# A Nanobody on Thioredoxin-Dependent Peroxiredoxin: Side Chains Across a Mixed-Charge Surface

## The target and its site

The target is a thioredoxin-dependent peroxiredoxin, an enzyme family that reduces peroxides; the chain shown may be only one of its domains. The binder is a nanobody, and both chains are numbered sequentially as shown, not by an antibody scheme.

Target sequence: MAKEPKNVTSFTAYPAPDFVLPSSVGGETSSAALKGSWFVLFFYPTDNTPTCTQEACDFSAALPEFEKLGVKLFGISKDSLKDHEKFIQKYGLRMPLLSDVDTSTINAFGSWTEKKLYGRAYMGTDRSTFIVDARGYVRQVWHKVKVKGHIQDVLESLRHLLKT

Starting nanobody: QVQLQESGGGLVQPGGSLRLSCSASGSVFNIPIMGWYRQALGKQRELVANISSSGIIYYIDSVKGRFTISRDNAKNMVYLQMNSLKPEDTAVYFCNAMQRPSPTSPYLTPYWGQGTQVTVSS

Modelled complex:
């Protein structure tokens, strides 16, 4: 039985949701101001948890590769700006972290989903990553991200998309 | 370019004190985060403490209550007062600044000093 790559050859681009969110580096980041630039958004559940920390550190270490491609990078979670500032200080994170306390942007991207813990259902952030092009269209998405190898998958997808 | 110069390292007995200083010069723009990392022989560089321009401070657990970080924003200086020093504090201490490459950049770029040796031995 042959395995084919998923989400590579059949992805249909769609307009990214608009957003305006407070940024860890001051002020706000808006989808409107990002028009003209390719960017990656990674959504994660919570600052300072082991898996989210590894993901954020992996993205931060790869920031030179994103800069080389001319692609901007942002993390998003429901944590406060104060929580983001502490997270950045503790781990030396280089990319901005956006604060979505009311989860409206997480939900608009389809990343606010039902989860289960010990059989109890609750709403939480799906670990996800979006590539958005300079026109504001989503060109690739990962849901239920497994952190191992993810940064290389994102960079590989970006290199392909930017050449075509 | 941000250039960092450390001073204040040396040899001290256990229980002693040292004060590290670091000045930032060059293309400085209200440095968001300044701090100290250390690297012991055979180990990876680790954060010790940092302080934001607004005064938010972080310490690693092993130095809490013994080390005090402070900064002078007007002079672009950061200081580390190290009290109750232990042999396990022996390391090269590096000044760090997390600075935007330009006022409009969304990213932080880490800048490093050359390091100053702290040796705690009986």

The site combines two loops and a helical face. One loop offers V25, the other runs from G92 to P96 and includes the positive R94. The helices supply L63, E67, K82, E85, K86, I88, Q89 and K90, so nonpolar patches lie among charges of both signs.

In the starting nanobody, CDR2 centers on the target's Q89: N50 hydrogen-bonds to it and I56 packs against it. CDR3 covers the loops, with R100 at V25, Y107 against L63, E67, M95 and P96, and L108 and P110 at R94.

Structures and effects alike are computed by a structural model; they are likely, but nobody has verified them by experiment. Each mutant is compared with the parent, the best design so far, and replaces it only when predicted to bind better.

## CDR3 against the helix and the 92–96 loop

The mutant S52M + Y58F + Y107F shows a large decrease in predicted affinity, so the parent stays. In the parent, S52 of CDR2 only grazes the target's Q89, Y58 packs on K90, and Y107 of CDR3 packs on L63, E67, M95 and P96 while its side chain hydrogen-bonds to the backbone of L73. Phenylalanine cannot make that hydrogen bond, but the mutant's pose is uncertain and the three changes cannot be separated.

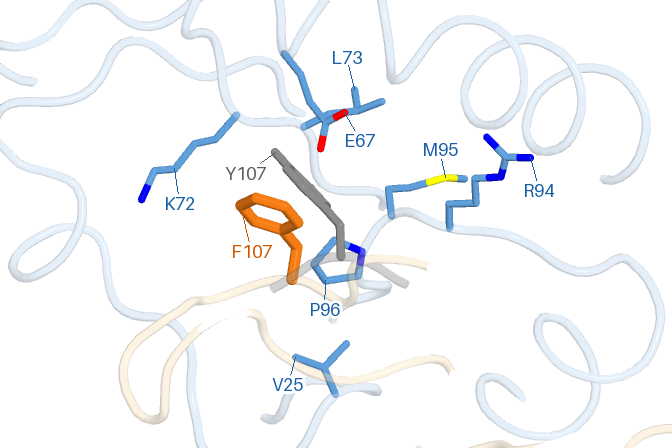
Y107F, with the old side chain in gray, the new one in orange and target residues including E67, L73 and M95 in blue. Throughout, dashed lines are the polar contacts of just the one model drawn; the description keeps to bonds found in a majority of the models.

M98R + P106G is a far poorer predicted binder than the parent, which is kept. Both positions are in CDR3: M98 packs on the target's G92, and P106 makes slight contact with V25, R94 and P96. The model gives no reliable placement for the new side chains. A plausible problem is arginine's charge, which replaces a nonpolar side chain close to the positive R94.

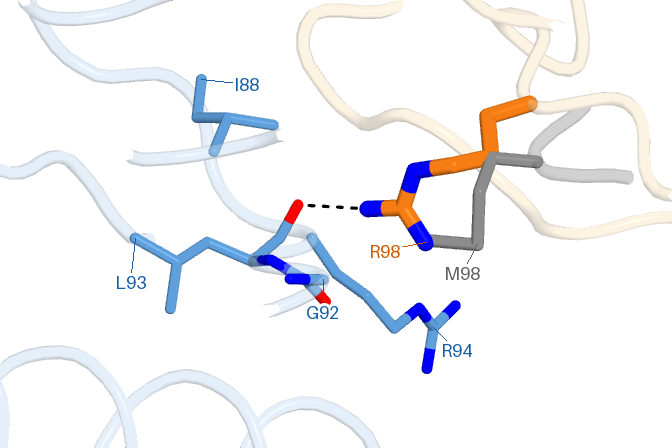
M98R beside target residues I88, G92, L93 and R94.

P106L + T109A is predicted to impair binding, and the parent remains. L106 gains packing on the target's K72, F74 and P96, where proline made only light contact. A109 touches R94 as faintly as T109 did. Elsewhere, R100 loses its hydrogen bond to the backbone of V25. These contacts do not clearly explain the result; extra packing at position 106 is evidently not enough.

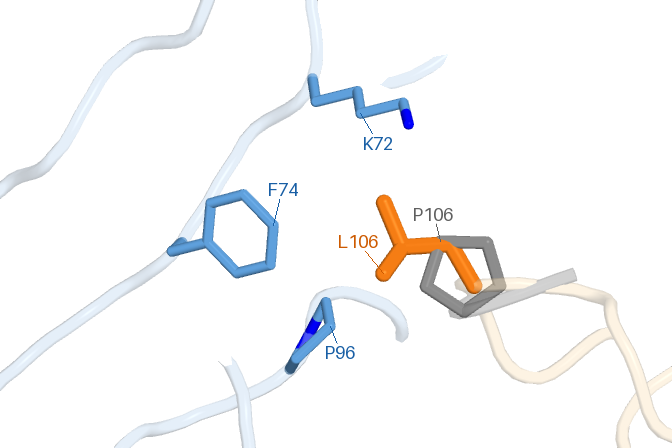
P106L beside target residues K72, F74 and P96.

With P106R + Y107F, predicted affinity decreases greatly, and the parent is unchanged. The modelled pose is again too uncertain to show what R106 and F107 touch. P106 sits near the target's R94, so arginine probably brings like charges together. Y107F also removes the side chain's hydrogen bond to the backbone of L73, and the two effects remain entangled.

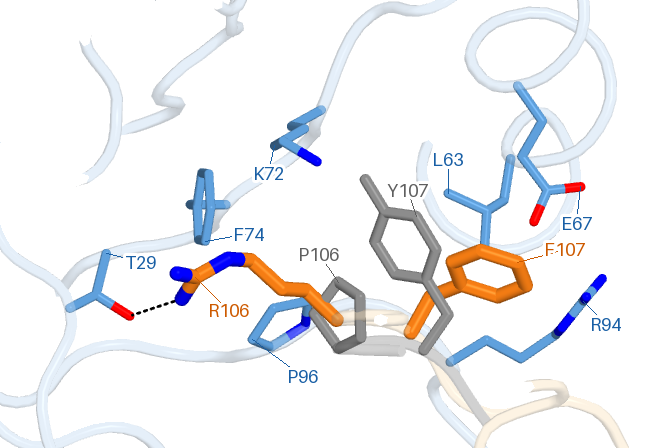
P106R and Y107F among target residues including L63, E67, R94 and P96.

## CDR1 joins CDR3

P32F + P106G is a better predicted binder and becomes the new parent. In CDR1, P32 has no steady contact, whereas F32 packs on the target's E85. In CDR3, G106 keeps only slight contact with V25 and P96. P101 and L108 now pack on V25, although R100 loses its hydrogen bond to that residue's backbone. The added nonpolar contact probably outweighs this loss, but neither change is tested alone.

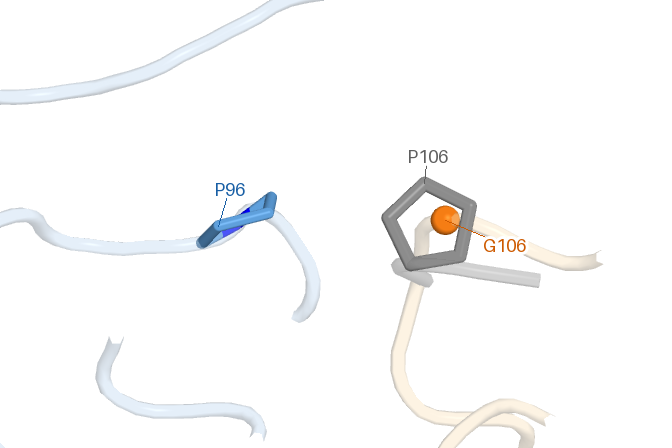
P106G beside target residue P96.

M98R + Y107V is predicted to bind much more weakly than this parent, which stays in place. M98 lightly touches the target's G92, L93 and R94; Y107 still packs on L63, E67, M95 and P96 and hydrogen-bonds to the backbone of L73. No dependable pose shows what replaces these contacts. Placing arginine near R94 probably introduces charge repulsion, though the effect of Y107V cannot be subtracted.

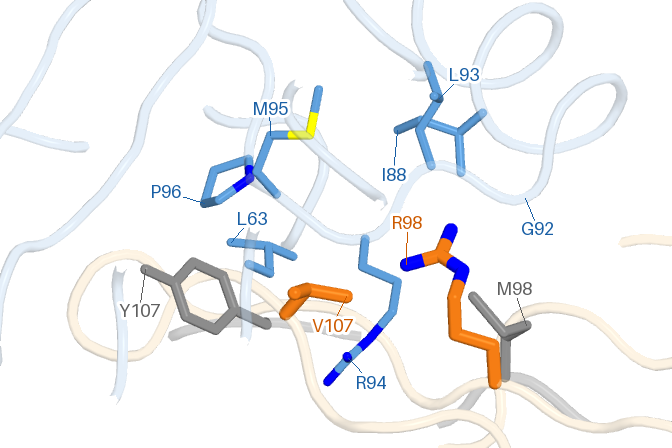
M98R and Y107V, laid onto the earlier design's pose, beside target residues including L63, G92 and R94.

## CDR2 along E85 and Q89

S54K + I57H is predicted to impair binding, and the parent is retained. S54 hydrogen-bonds to the target's E85, while K54 merely grazes it. At position 57, isoleucine and histidine alike make only slight contact with Q89. The lost hydrogen bond is the likelier cause: lysine has a charge opposite to glutamate's, yet the model shows no firm contact between them.

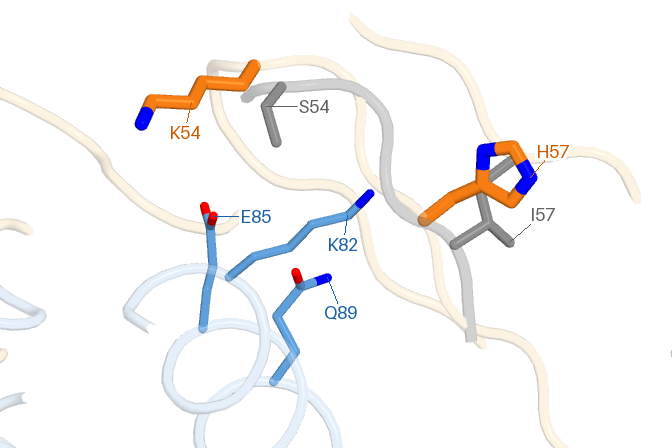
S54K and I57H beside target residues K82, E85 and Q89.

F32V + I57V is a poorer predicted binder, leaving the parent as it was. F32 packs on the target's E85, but V32 has no steady contact. V57 touches Q89 as lightly as I57 did. The hydrogen bonds from S52 and S54 to E85 also disappear, as does I56's packing there, while R100 gains packing on V25. Valine's smaller size may explain the lost contact at position 32.

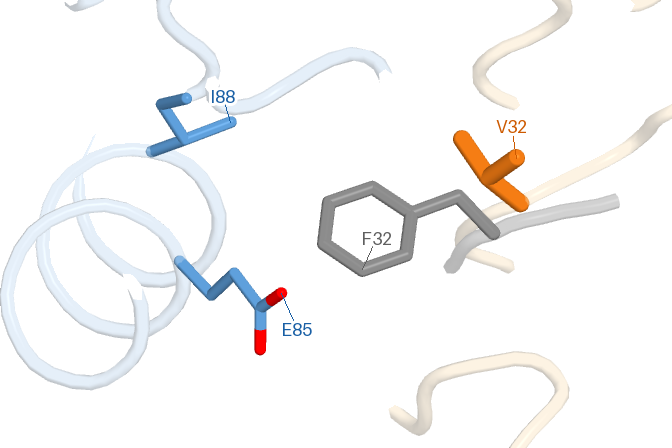
F32V beside target residues E85 and I88.

## CDR3 at the V25 loop

R100L + G106P leaves predicted affinity about the same, so the parent is not replaced. R100 lightly touches the target's V25 and G26; L100 packs on V25. Proline at 106 keeps a slight contact with P96 but loses the one with V25. A nonpolar leucine suits valine, but any benefit may be offset by the change at 106.

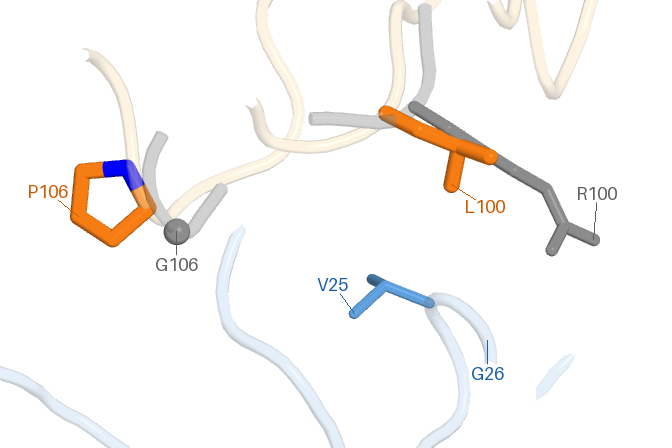
R100L and G106P beside target residues V25 and G26.

With I56L + P101Y, predicted affinity decreases, and the parent stands. In CDR2, L56 keeps its packing on the target's E85 and Q89 and its backbone hydrogen bond to Q89, but no longer packs on K82. In CDR3, Y101 loses P101's packing on V25. R100 regains a hydrogen bond to the backbone of V25. The lost packing probably costs more than this bond returns.

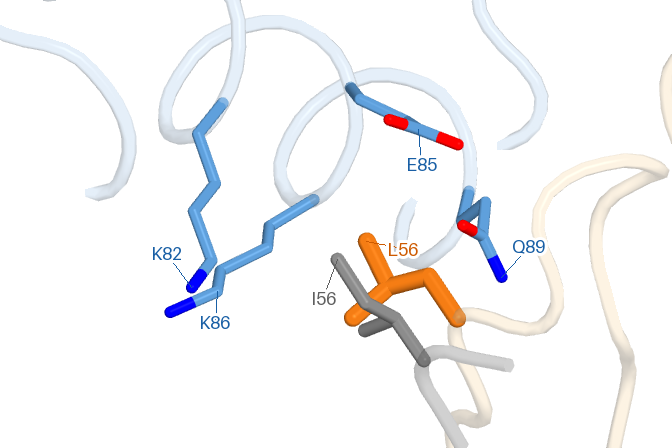
I56L beside target residues K82, E85, K86 and Q89.

I51F + R100L is predicted to bind more tightly and replaces the parent. In CDR2, F51 touches the target's Q89 as lightly as I51 did. In CDR3, L100 packs on V25, a sensible pairing of nonpolar side chains. I33 gains packing on I88, N50 a backbone hydrogen bond to Q89, and M98 packing on G92. In exchange, F32 leaves E85, and P101 and L108 stop packing on V25. The credit cannot be divided between the two changes.

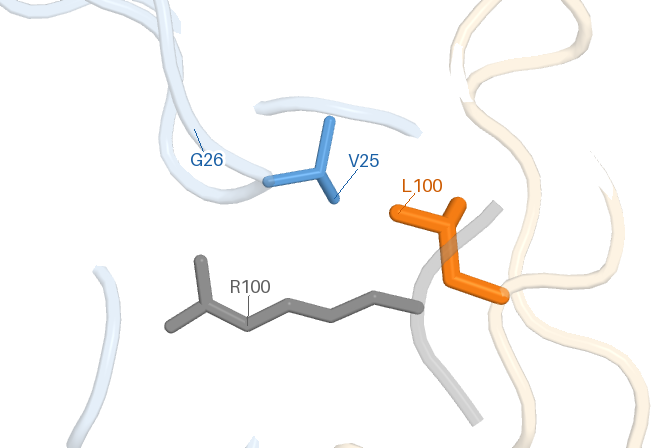
R100L beside target residues V25 and G26.

I57L + L100D + G106A is predicted to bind much more weakly, and the parent is kept. D100 loses leucine's packing on the target's V25, and A106 loses the slight contacts glycine makes with V25, R94, M95 and P96. L57 still only grazes Q89, while F32 gains packing on I88. A charged aspartate is probably a poor partner for nonpolar V25, though three changes act together.

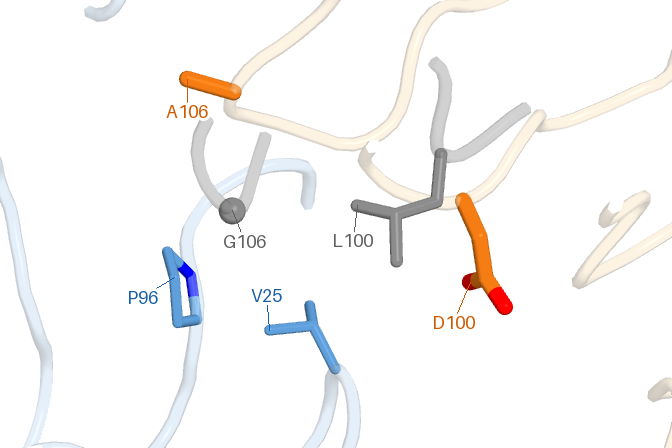
L100D and G106A beside target residues V25 and P96.

## CDR2 and position 107

S53R + G55D + Y107V is predicted to improve binding and becomes the parent. In CDR2, R53 comes lightly against the target's E85, while D55, like G55, has no steady contact. S54 gains a backbone hydrogen bond to E85. In CDR3, V107 packs on L63 and R94 but gives up tyrosine's packing on E67, M95 and P96 and its hydrogen bonds to the backbones of V71 and L73. The opposite charges of R53 and E85 may help, but the contacts do not fully explain the gain.

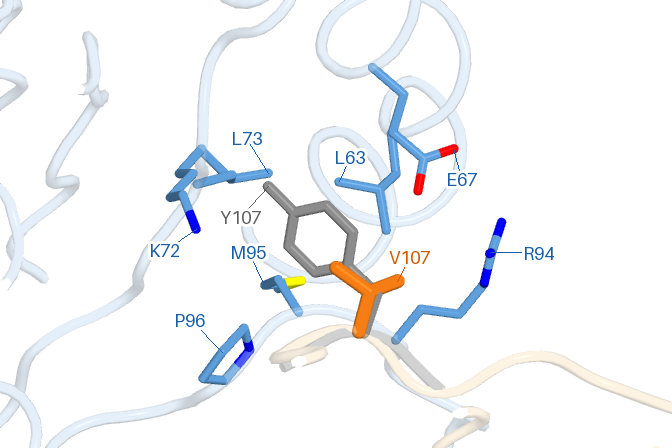
Y107V beside target residues including L63, E67, L73 and R94.

I33F + L100F + L108I brings a large decrease in predicted affinity, so the parent remains. Yet F33 keeps I33's packing on the target's I88 and Q89 and adds E85, F100 still packs on V25, and I108 preserves both backbone hydrogen bonds to R94 while adding V25. The visible loss is V107's packing on R94. These contacts do not account for so large an effect.

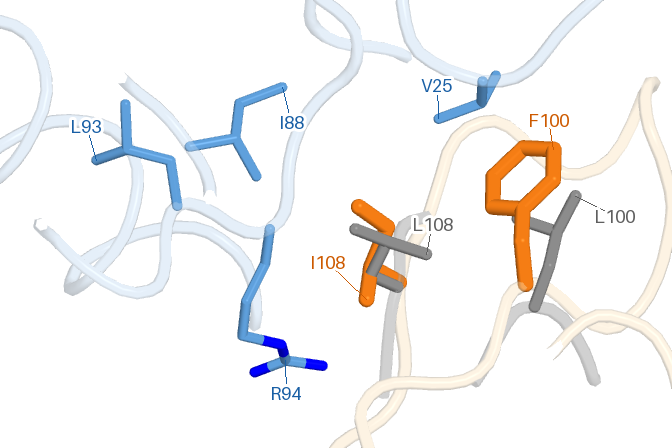
L100F and L108I beside target residues V25, I88, L93 and R94.

Y58F + V107M + P110A is a poorer predicted binder than the parent, which holds. F58 keeps its packing on the target's K90 but loses Q89. M107 stays on L63 and exchanges R94 for E67. A110 loses P110's packing on R94, probably because alanine is small. With three changes, the share of each is unknown.

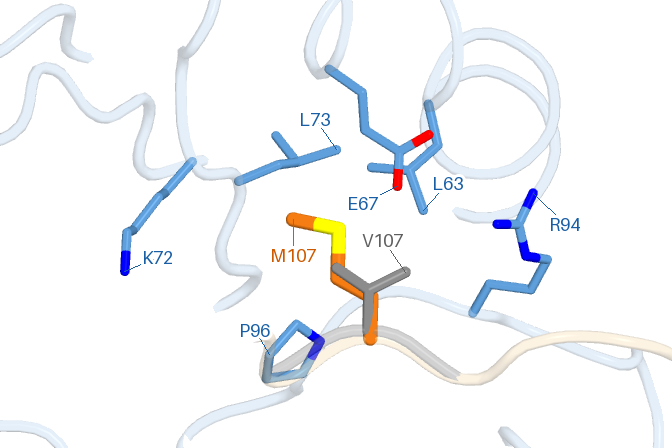
V107M beside target residues including L63, E67 and R94.

## CDR2 on Q89 and K90

I33V + N50Y + Y58R is predicted to impair binding severely, and the parent is kept. I33 packs on the target's I88 and Q89, and Y58 on Q89 and K90. N50 packs on Q89 and hydrogen-bonds to it through both side chain and backbone. The mutant's interface is not modelled reliably. Arginine at 58 probably meets repulsion from positive K90, but the other changes may matter as much.

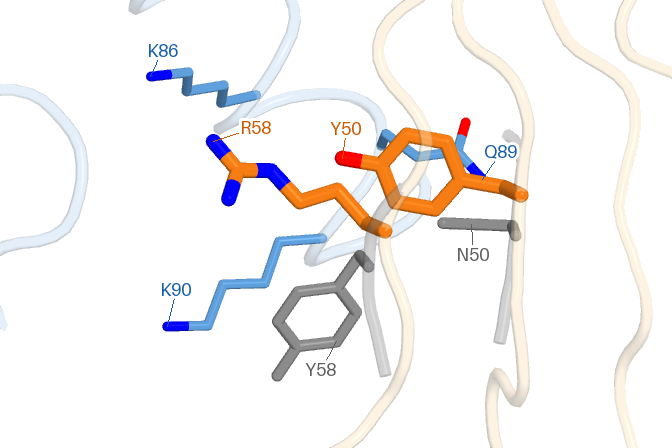
N50Y and Y58R beside target residues K86, Q89 and K90.

N50L + G106V + V107A is a much poorer predicted binder, so the parent does not change. N50 is the main link to the target's Q89, G106 lightly touches V25, R94, M95 and P96, and V107 packs on L63 and R94. The model cannot settle the mutant's contacts. Leucine's nonpolar side chain cannot replace asparagine's hydrogen bonds, a likely part of the loss.

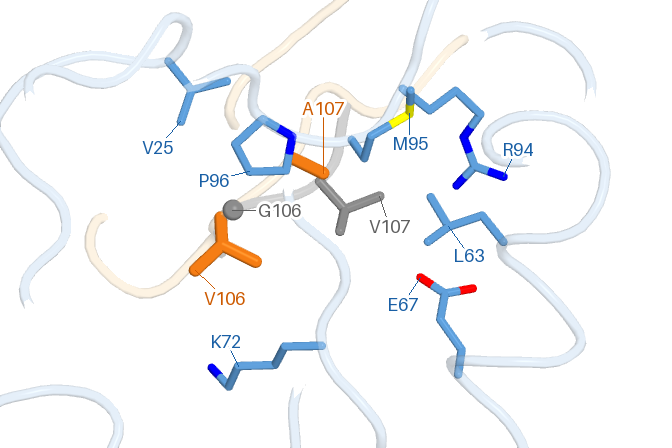
G106V and V107A, laid onto the earlier design's pose, beside target residues including V25, L63 and R94.

With N50G + I57D, predicted affinity decreases greatly, and the parent stays. G50 only brushes the target's Q89, and D57 loses even I57's slight contact. M34, Y37 and L47 make new contacts with Q89, but I56 loses its backbone hydrogen bond there and S52 its packing on E85. Glycine has no side chain to replace asparagine's polar contacts, which probably contributes.

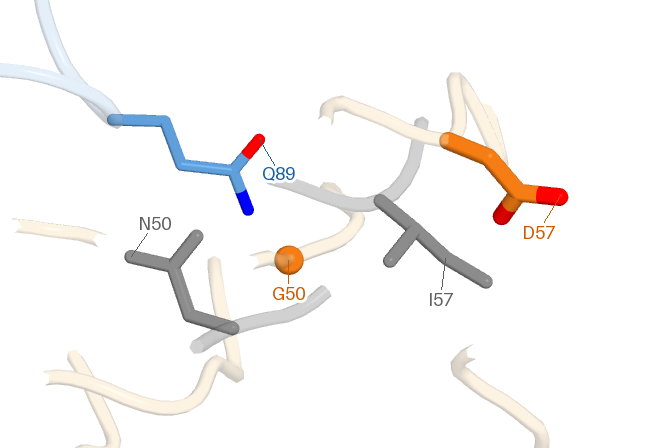
N50G and I57D beside target residue Q89.

## The complete interface

The best design overall is the parent carrying P32F + I51F + S53R + G55D + R100L + P106G + Y107V. It is predicted to bind far more tightly than the starting nanobody, with a confidently modelled interface.

Final nanobody: QVQLQESGGGLVQPGGSLRLSCSASGSVFNIFIMGWYRQALGKQRELVANFSRSDIIYYIDSVKGRFTISRDNAKNMVYLQMNSLKPEDTAVYFCNAMQLPSPTSGVLTPYWGQGTQVTVSS

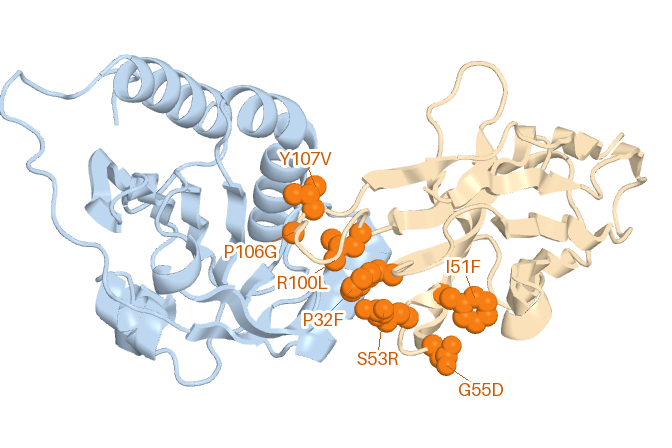
The whole final complex, with the target in pale blue, the binder in pale orange and the side chains that differ from the start as orange spheres.

## What this target wants from a binder

The predictions favor a polar anchor at Q89. N50 fills that role, and tyrosine, leucine and glycine there all appear in much weaker predicted binders, though always alongside other changes. I33 and I56 add nonpolar packing nearby. Y58 covers Q89 and K90; an aromatic ring without the hydroxyl is not favored in either mutant that has it, nor is a positive arginine.

At E85, small polar side chains at 52 and 54 supply hydrogen bonds. R53 may add a favorable charge, but it is never tested alone.

At V25, leucine at 100 is favored over aspartate or phenylalanine, again with the doubt that comes from combined changes. At M98, a nonpolar side chain looks safer than arginine: both M98R mutants fare much worse, although P106G and Y107V, their partner changes, also occur in improved designs.

Position 106 accepts glycine, and proline may serve about as well; leucine, arginine, alanine and valine all appear in weaker predicted binders. Position 107 depends on its surroundings. Valine on L63 and R94 belongs to the best design, but it also appears in a much weaker one, while phenylalanine, methionine and alanine occur only in weaker ones. Near R94, the predictions favor keeping L108 and P110 and avoiding added positive charge.